The target was NADH dehydrogenase [ubiquinone] 1 alpha subcomplex subunit 5.

Target sequence: MAGLLKKTTGLVGLAVCESPHKRLRILYTKILHVVQQMPKSAAYRKYTEQITNEKLSMVKVESDVKKLEDQLQGGQIEEVILQAENELSWQEK

Starting minibinder sequence: QSEFEEIAELLSDPDITKEELEAAMRRAERLAREKAKGKSPEAEAGRQQAQQFKLLKARWAGIKSEREREVFRRVLLEAFDEFIAAVNQ

Nothing was measured in a laboratory: every structure and effect described here was a computational prediction.

A58K+S65Y was predicted to destabilize the complex relative to the starting sequence, which remained the baseline. Binder Lys58, in helix 3, lay against target Trp90 as alanine had, and Tyr65, in the following loop, met target Gln73 as serine had. The larger side chains found no new partners, and the contacts did not reveal which was responsible.

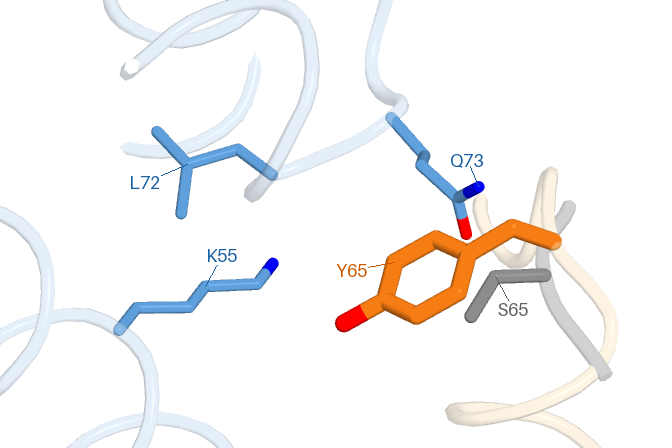
S65Y is shown near target Lys55, Leu72 and Gln73, with the old side chain gray, the new one orange and target residues blue. Each close-up shows one of several predicted models, with close polar atoms joined by dashes; a bond that most other predictions lack is treated as absent in the text.

With L56W+V75I, computed binding went down sharply. Binder Trp56, in helix 3, kept leucine's contacts with target Ala43, Tyr44 and Tyr47, while Ile75, in helix 4, kept Ala43 and Tyr47 but lost Lys46. Binder Gln52 also lost its contact with target Ala42 and its hydrogen bonds to the backbone of Ala43 and Tyr44. The added bulk may have prevented a close approach there.

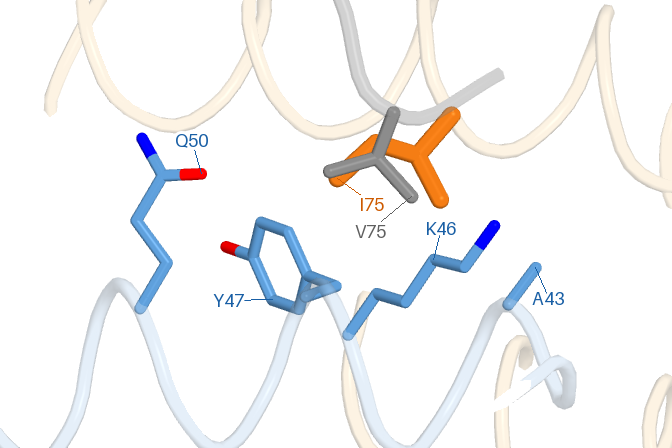
V75I is shown with target Ala43, Lys46, Tyr47 and Gln50.

S65T was predicted to stabilize the complex, and this design became the baseline. The binder's loop residue touched target Gln73 both before and after. Threonine retains serine's hydroxyl and adds a methyl group, which may have improved the fit or restrained the loop, although no new partner accounted for the gain.

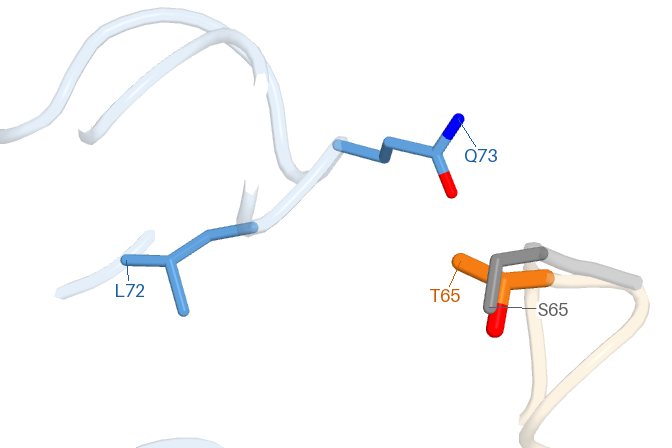
S65T is shown beside target Leu72 and Gln73.

F72W, made on the baseline carrying Thr65, was expected to hurt considerably. In helix 4, binder Phe72 had rested against target Tyr47, which tryptophan only grazed. The binder shifted: its Leu56 exchanged target Ala43 for Tyr44, its Leu55 reached target Gln91, and its Arg59 left target Tyr44 and Glu87. The larger indole ring probably did not fit the space occupied by phenylalanine.

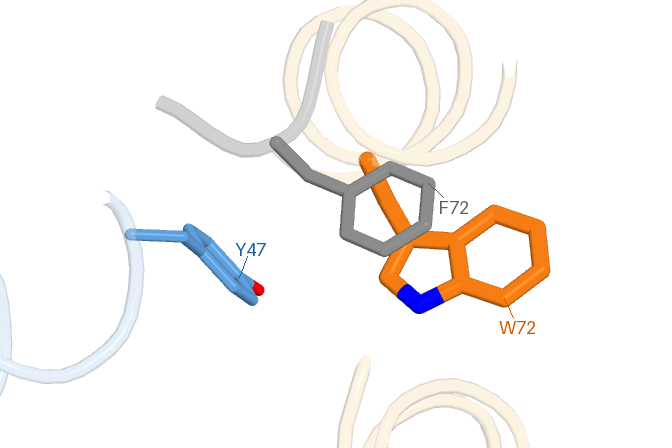
F72W is shown with target Tyr47.

L55E was predicted to be harmless but offered no gain and was not kept. Binder Leu55, in helix 3, had contacted target Tyr44 and Trp90, whereas glutamate hardly reached either. Binder Gln52 lost its hydrogen bond to target Tyr44, and binder Arg59 its packing against target Glu87. These contacts appeared dispensable in this setting.

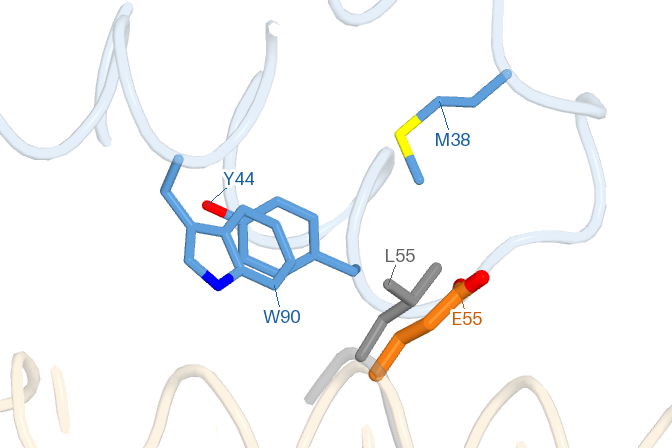
L55E is shown among target Met38, Tyr44 and Trp90.

Computed binding fell steeply with Q52A. Binder Gln52, in helix 3, had touched target Ala42 and hydrogen-bonded to the backbone of Ala43 and Tyr44, while alanine merely brushed target Ser41 and Ala43. A methyl group has neither the reach nor the hydrogen-bonding capacity of glutamine, so this single replacement suggested that the amide served as an anchor.

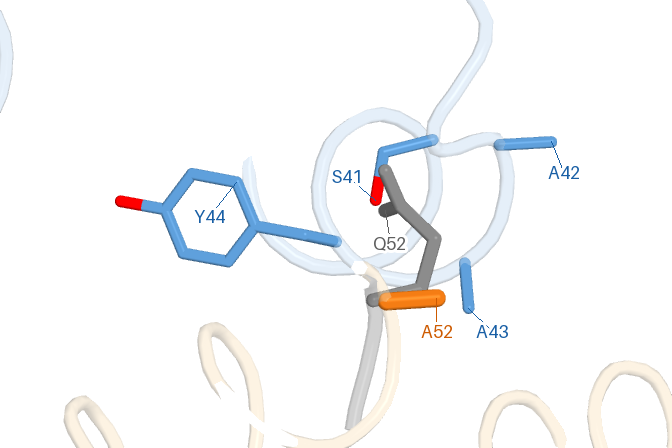
Q52A is shown with target Ser41, Ala42, Ala43 and Tyr44.

L56N+E68R was predicted to be very harmful. In the baseline, binder Leu56 lay against target Ala43 and Tyr47, and binder Glu68, in helix 4, touched target Ile51 and formed a salt bridge with Lys55. The variant could not be placed reliably, leaving its contacts unknown. A polar group in a hydrophobic patch and a positive charge facing lysine were both plausible causes.

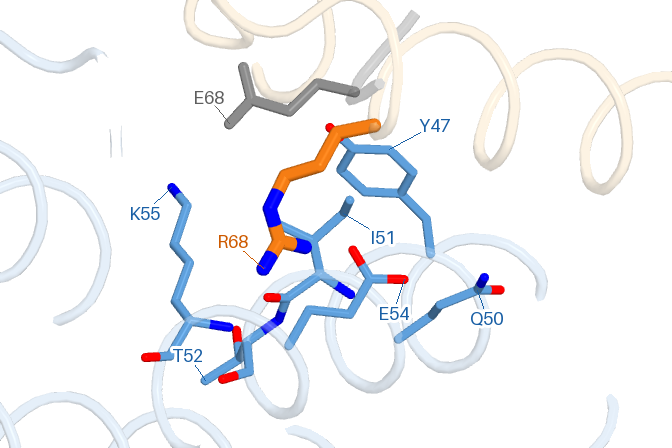
E68R is overlaid on the earlier design's pose, near target Tyr47, Ile51, Glu54 and Lys55.

L56K+V75Q was predicted to destabilize the complex severely. Binder Leu56 and Val75 had both covered target Ala43 and Tyr47, with valine also touching Lys46. No dependable arrangement emerged for the variant. Charged and polar side chains are costly to bury and probably suited this patch poorly, although their separate effects were not resolved.

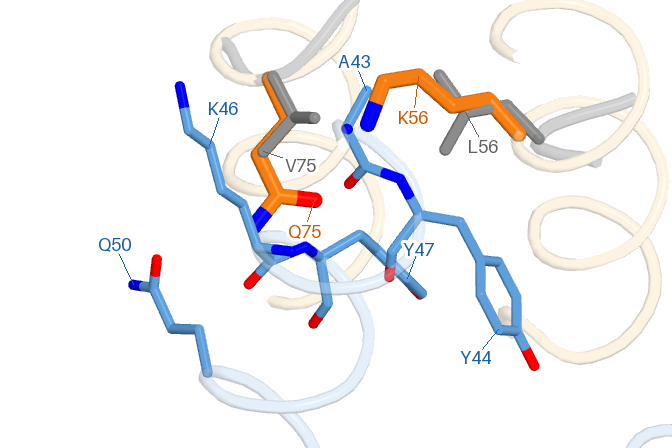
L56K+V75Q is overlaid on the earlier design's pose, with target Ala43, Tyr44, Lys46, Tyr47 and Gln50.

For R74Y, computed binding went down markedly. Binder Arg74, in helix 4, had only skimmed target Gln50, and tyrosine made no lasting target contact. The binder nevertheless moved much as it had with F72W, separating its Leu56 from target Ala43 and its Arg59 from target Tyr44 and Glu87. The sparse contacts at position 74 did not explain so large an effect.

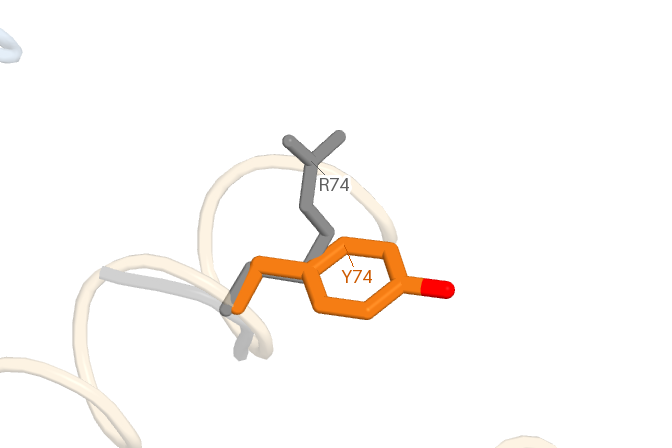
R74Y is shown with the old binder superimposed on the new pose and no target residue close enough to draw.

A79V was expected to hurt substantially. Binder Ala79, in helix 4, had lain at the edge of contact with target Ala43, and valine lightly touched Ala43 and Tyr44. In the shifted complex, binder Gln52 gained contacts with target Met38 and Tyr44 but lost Ala42 and its hydrogen bond to Ala43, while binder Leu56 also lost Ala43. The branched side chain may have crowded this region or disturbed its own helix.

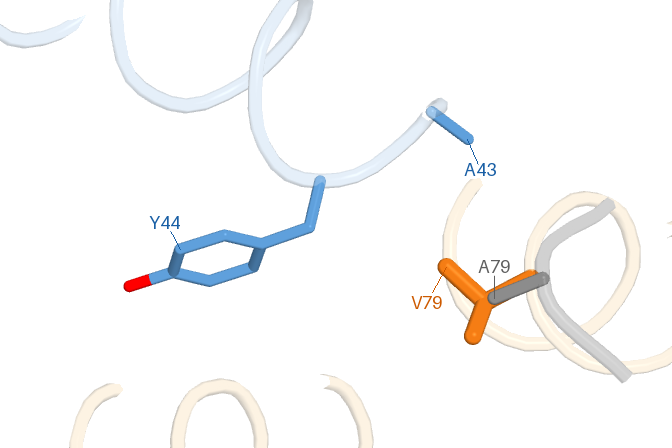
A79V is shown near target Ala43 and Tyr44, with the old binder superimposed on the new pose.

R67S was predicted to be strongly destabilizing. Binder Arg67, in helix 4, had formed a salt bridge with target Glu54, whereas the short, neutral serine found no consistent partner. The binder repositioned, and its Gln52, Leu56 and Arg59 lost contact with target Ala42, Ala43 and Tyr44, respectively. The charge pair may therefore have helped to orient the whole binder.

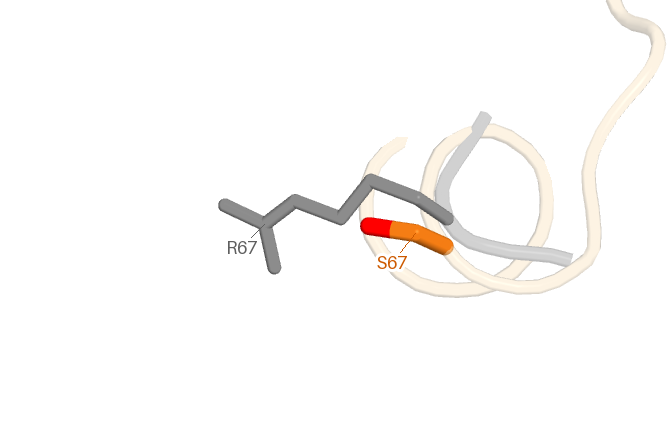
R67S is shown with the old binder superimposed on the new pose and no target residue within drawing range.

Q52V+L55F brought a large drop in computed binding. Binder Gln52 had supplied hydrogen bonds to the target backbone, and binder Leu55 had leaned on target Tyr44 and Trp90. The variant's placement was too uncertain to assign new contacts. Loss of the amide was a likely cause, consistent with Q52A, but a penalty from the bulkier phenylalanine could not be excluded.

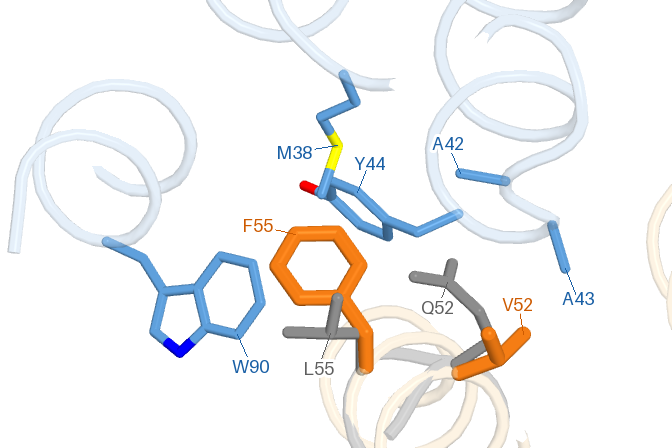
Q52V+L55F is overlaid on the earlier design's pose, with target Met38, Ala42, Ala43, Tyr44 and Trp90.

E68A+F72Y was predicted to be harmful. Binder Ala68 lacked glutamate's contact with target Ile51 and its salt bridge to Lys55, and binder Tyr72 made only glancing contact with target Tyr47, where phenylalanine had packed. The binder again shifted, drawing its Arg59 away from target Tyr44 and Glu87. The missing charge, the added ring hydroxyl or both could have been responsible.

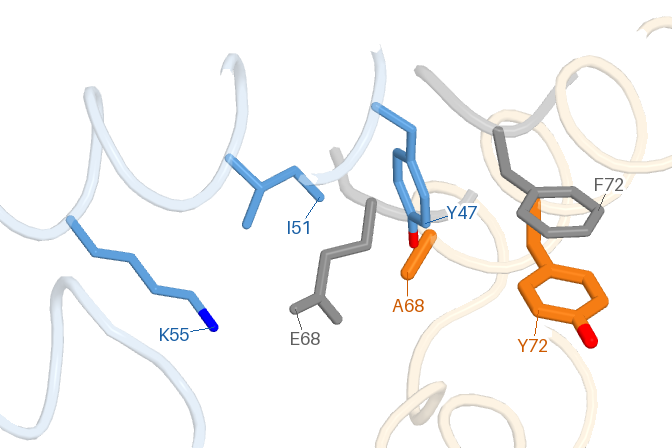
E68A+F72Y is shown with target Tyr47, Ile51 and Lys55.

With A58R+R59Q, computed binding went up, and both replacements joined S65T in the baseline. In helix 3, binder Arg58 kept alanine's contact with target Trp90 and added a salt bridge to Glu87. Binder Gln59 touched target Tyr44 and Tyr47, where arginine had touched Tyr44 and Glu87. The gain came despite binder Gln52 losing its hydrogen bond to target Tyr44. Moving the positive charge by one position may have served Glu87 better while letting glutamine settle against the tyrosines, but neither replacement was tested alone. Lysine at position 58, in a different sequence context, had formed no such bridge.

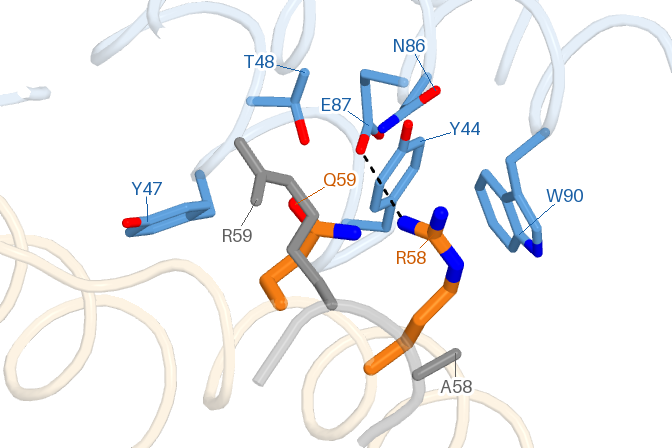
A58R+R59Q is shown with target Tyr44, Tyr47, Glu87 and Trp90.

Q51E left computed binding essentially unchanged from the new baseline and was not carried forward. Neither glutamine nor glutamate at this helix 3 position engaged the target consistently, which probably explained why the added charge was tolerated. Binder Gln52 regained its hydrogen bond to the backbone of target Tyr44 without evident benefit.

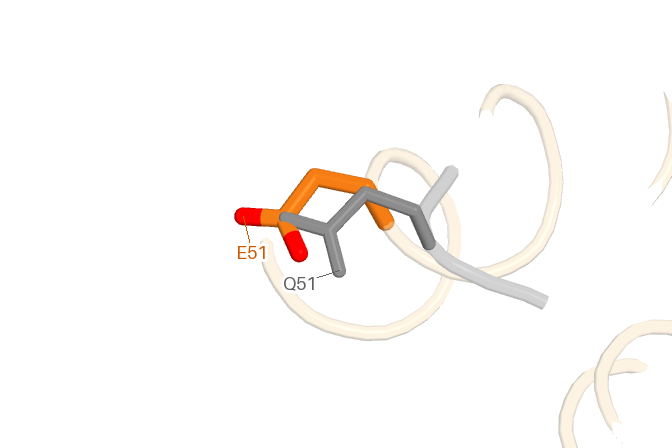
Q51E is shown with no target residue near enough to draw.

Q48F+G62M was expected to hurt greatly. Neither original helix 3 residue had a regular target partner, whereas binder Phe48 reached target Pro39 and Ala42, and binder Met62 reached target Gln83 and Trp90. Despite further gains elsewhere, binder Leu56 and Ile63 lost target Tyr47, and binder Val75 lost target Ala43. New contacts at the margins apparently came at the expense of more valuable central packing.

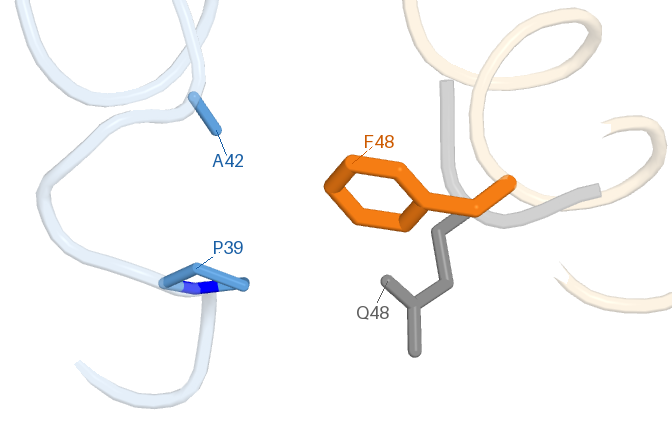
Q48F is shown near target Pro39 and Ala42, with the old binder superimposed on the new pose.

The best design overall was A58R+R59Q+S65T, which had a confidently modelled interface and much better predicted binding than the starting minibinder.

Final sequence: QSEFEEIAELLSDPDITKEELEAAMRRAERLAREKAKGKSPEAEAGRQQAQQFKLLKRQWAGIKTEREREVFRRVLLEAFDEFIAAVNQ

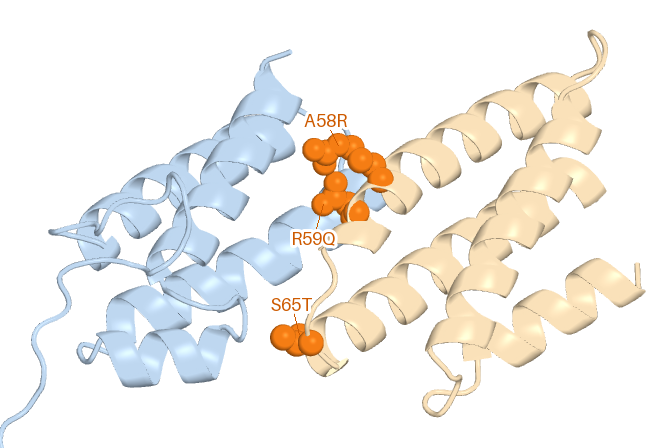
The whole final complex is shown with the target pale blue, the binder pale orange and the side chains changed by A58R+R59Q+S65T as orange spheres.

The predictions favored a closely fitted hydrophobic center around target Ala43 and Tyr47, supplied by binder Leu56, Ile63, Val71, Phe72 and Val75. Beside it, they favored glutamine at binder position 52 to hydrogen-bond with the target backbone, and a small alanine at 79. Complementary charges lined helix 4: binder Arg67 paired with target Glu54, Glu68 with target Lys55, and Glu78 and Glu82 with target Lys46, although only Arg67 was tested alone. Also favored were binder Thr65 against target Gln73, the binder's Arg58 and Gln59 together against target Glu87, Trp90, Tyr44 and Tyr47, and, for unclear reasons, binder Arg74 over tyrosine. Binder positions 51 and 55 tolerated glutamate. The changes to avoid, by these predictions, were adding bulk or polarity to the center, removing the Gln52 amide or the tested helix 4 salt bridges, and enlarging peripheral residues at the cost of packing on target Ala43 and Tyr47.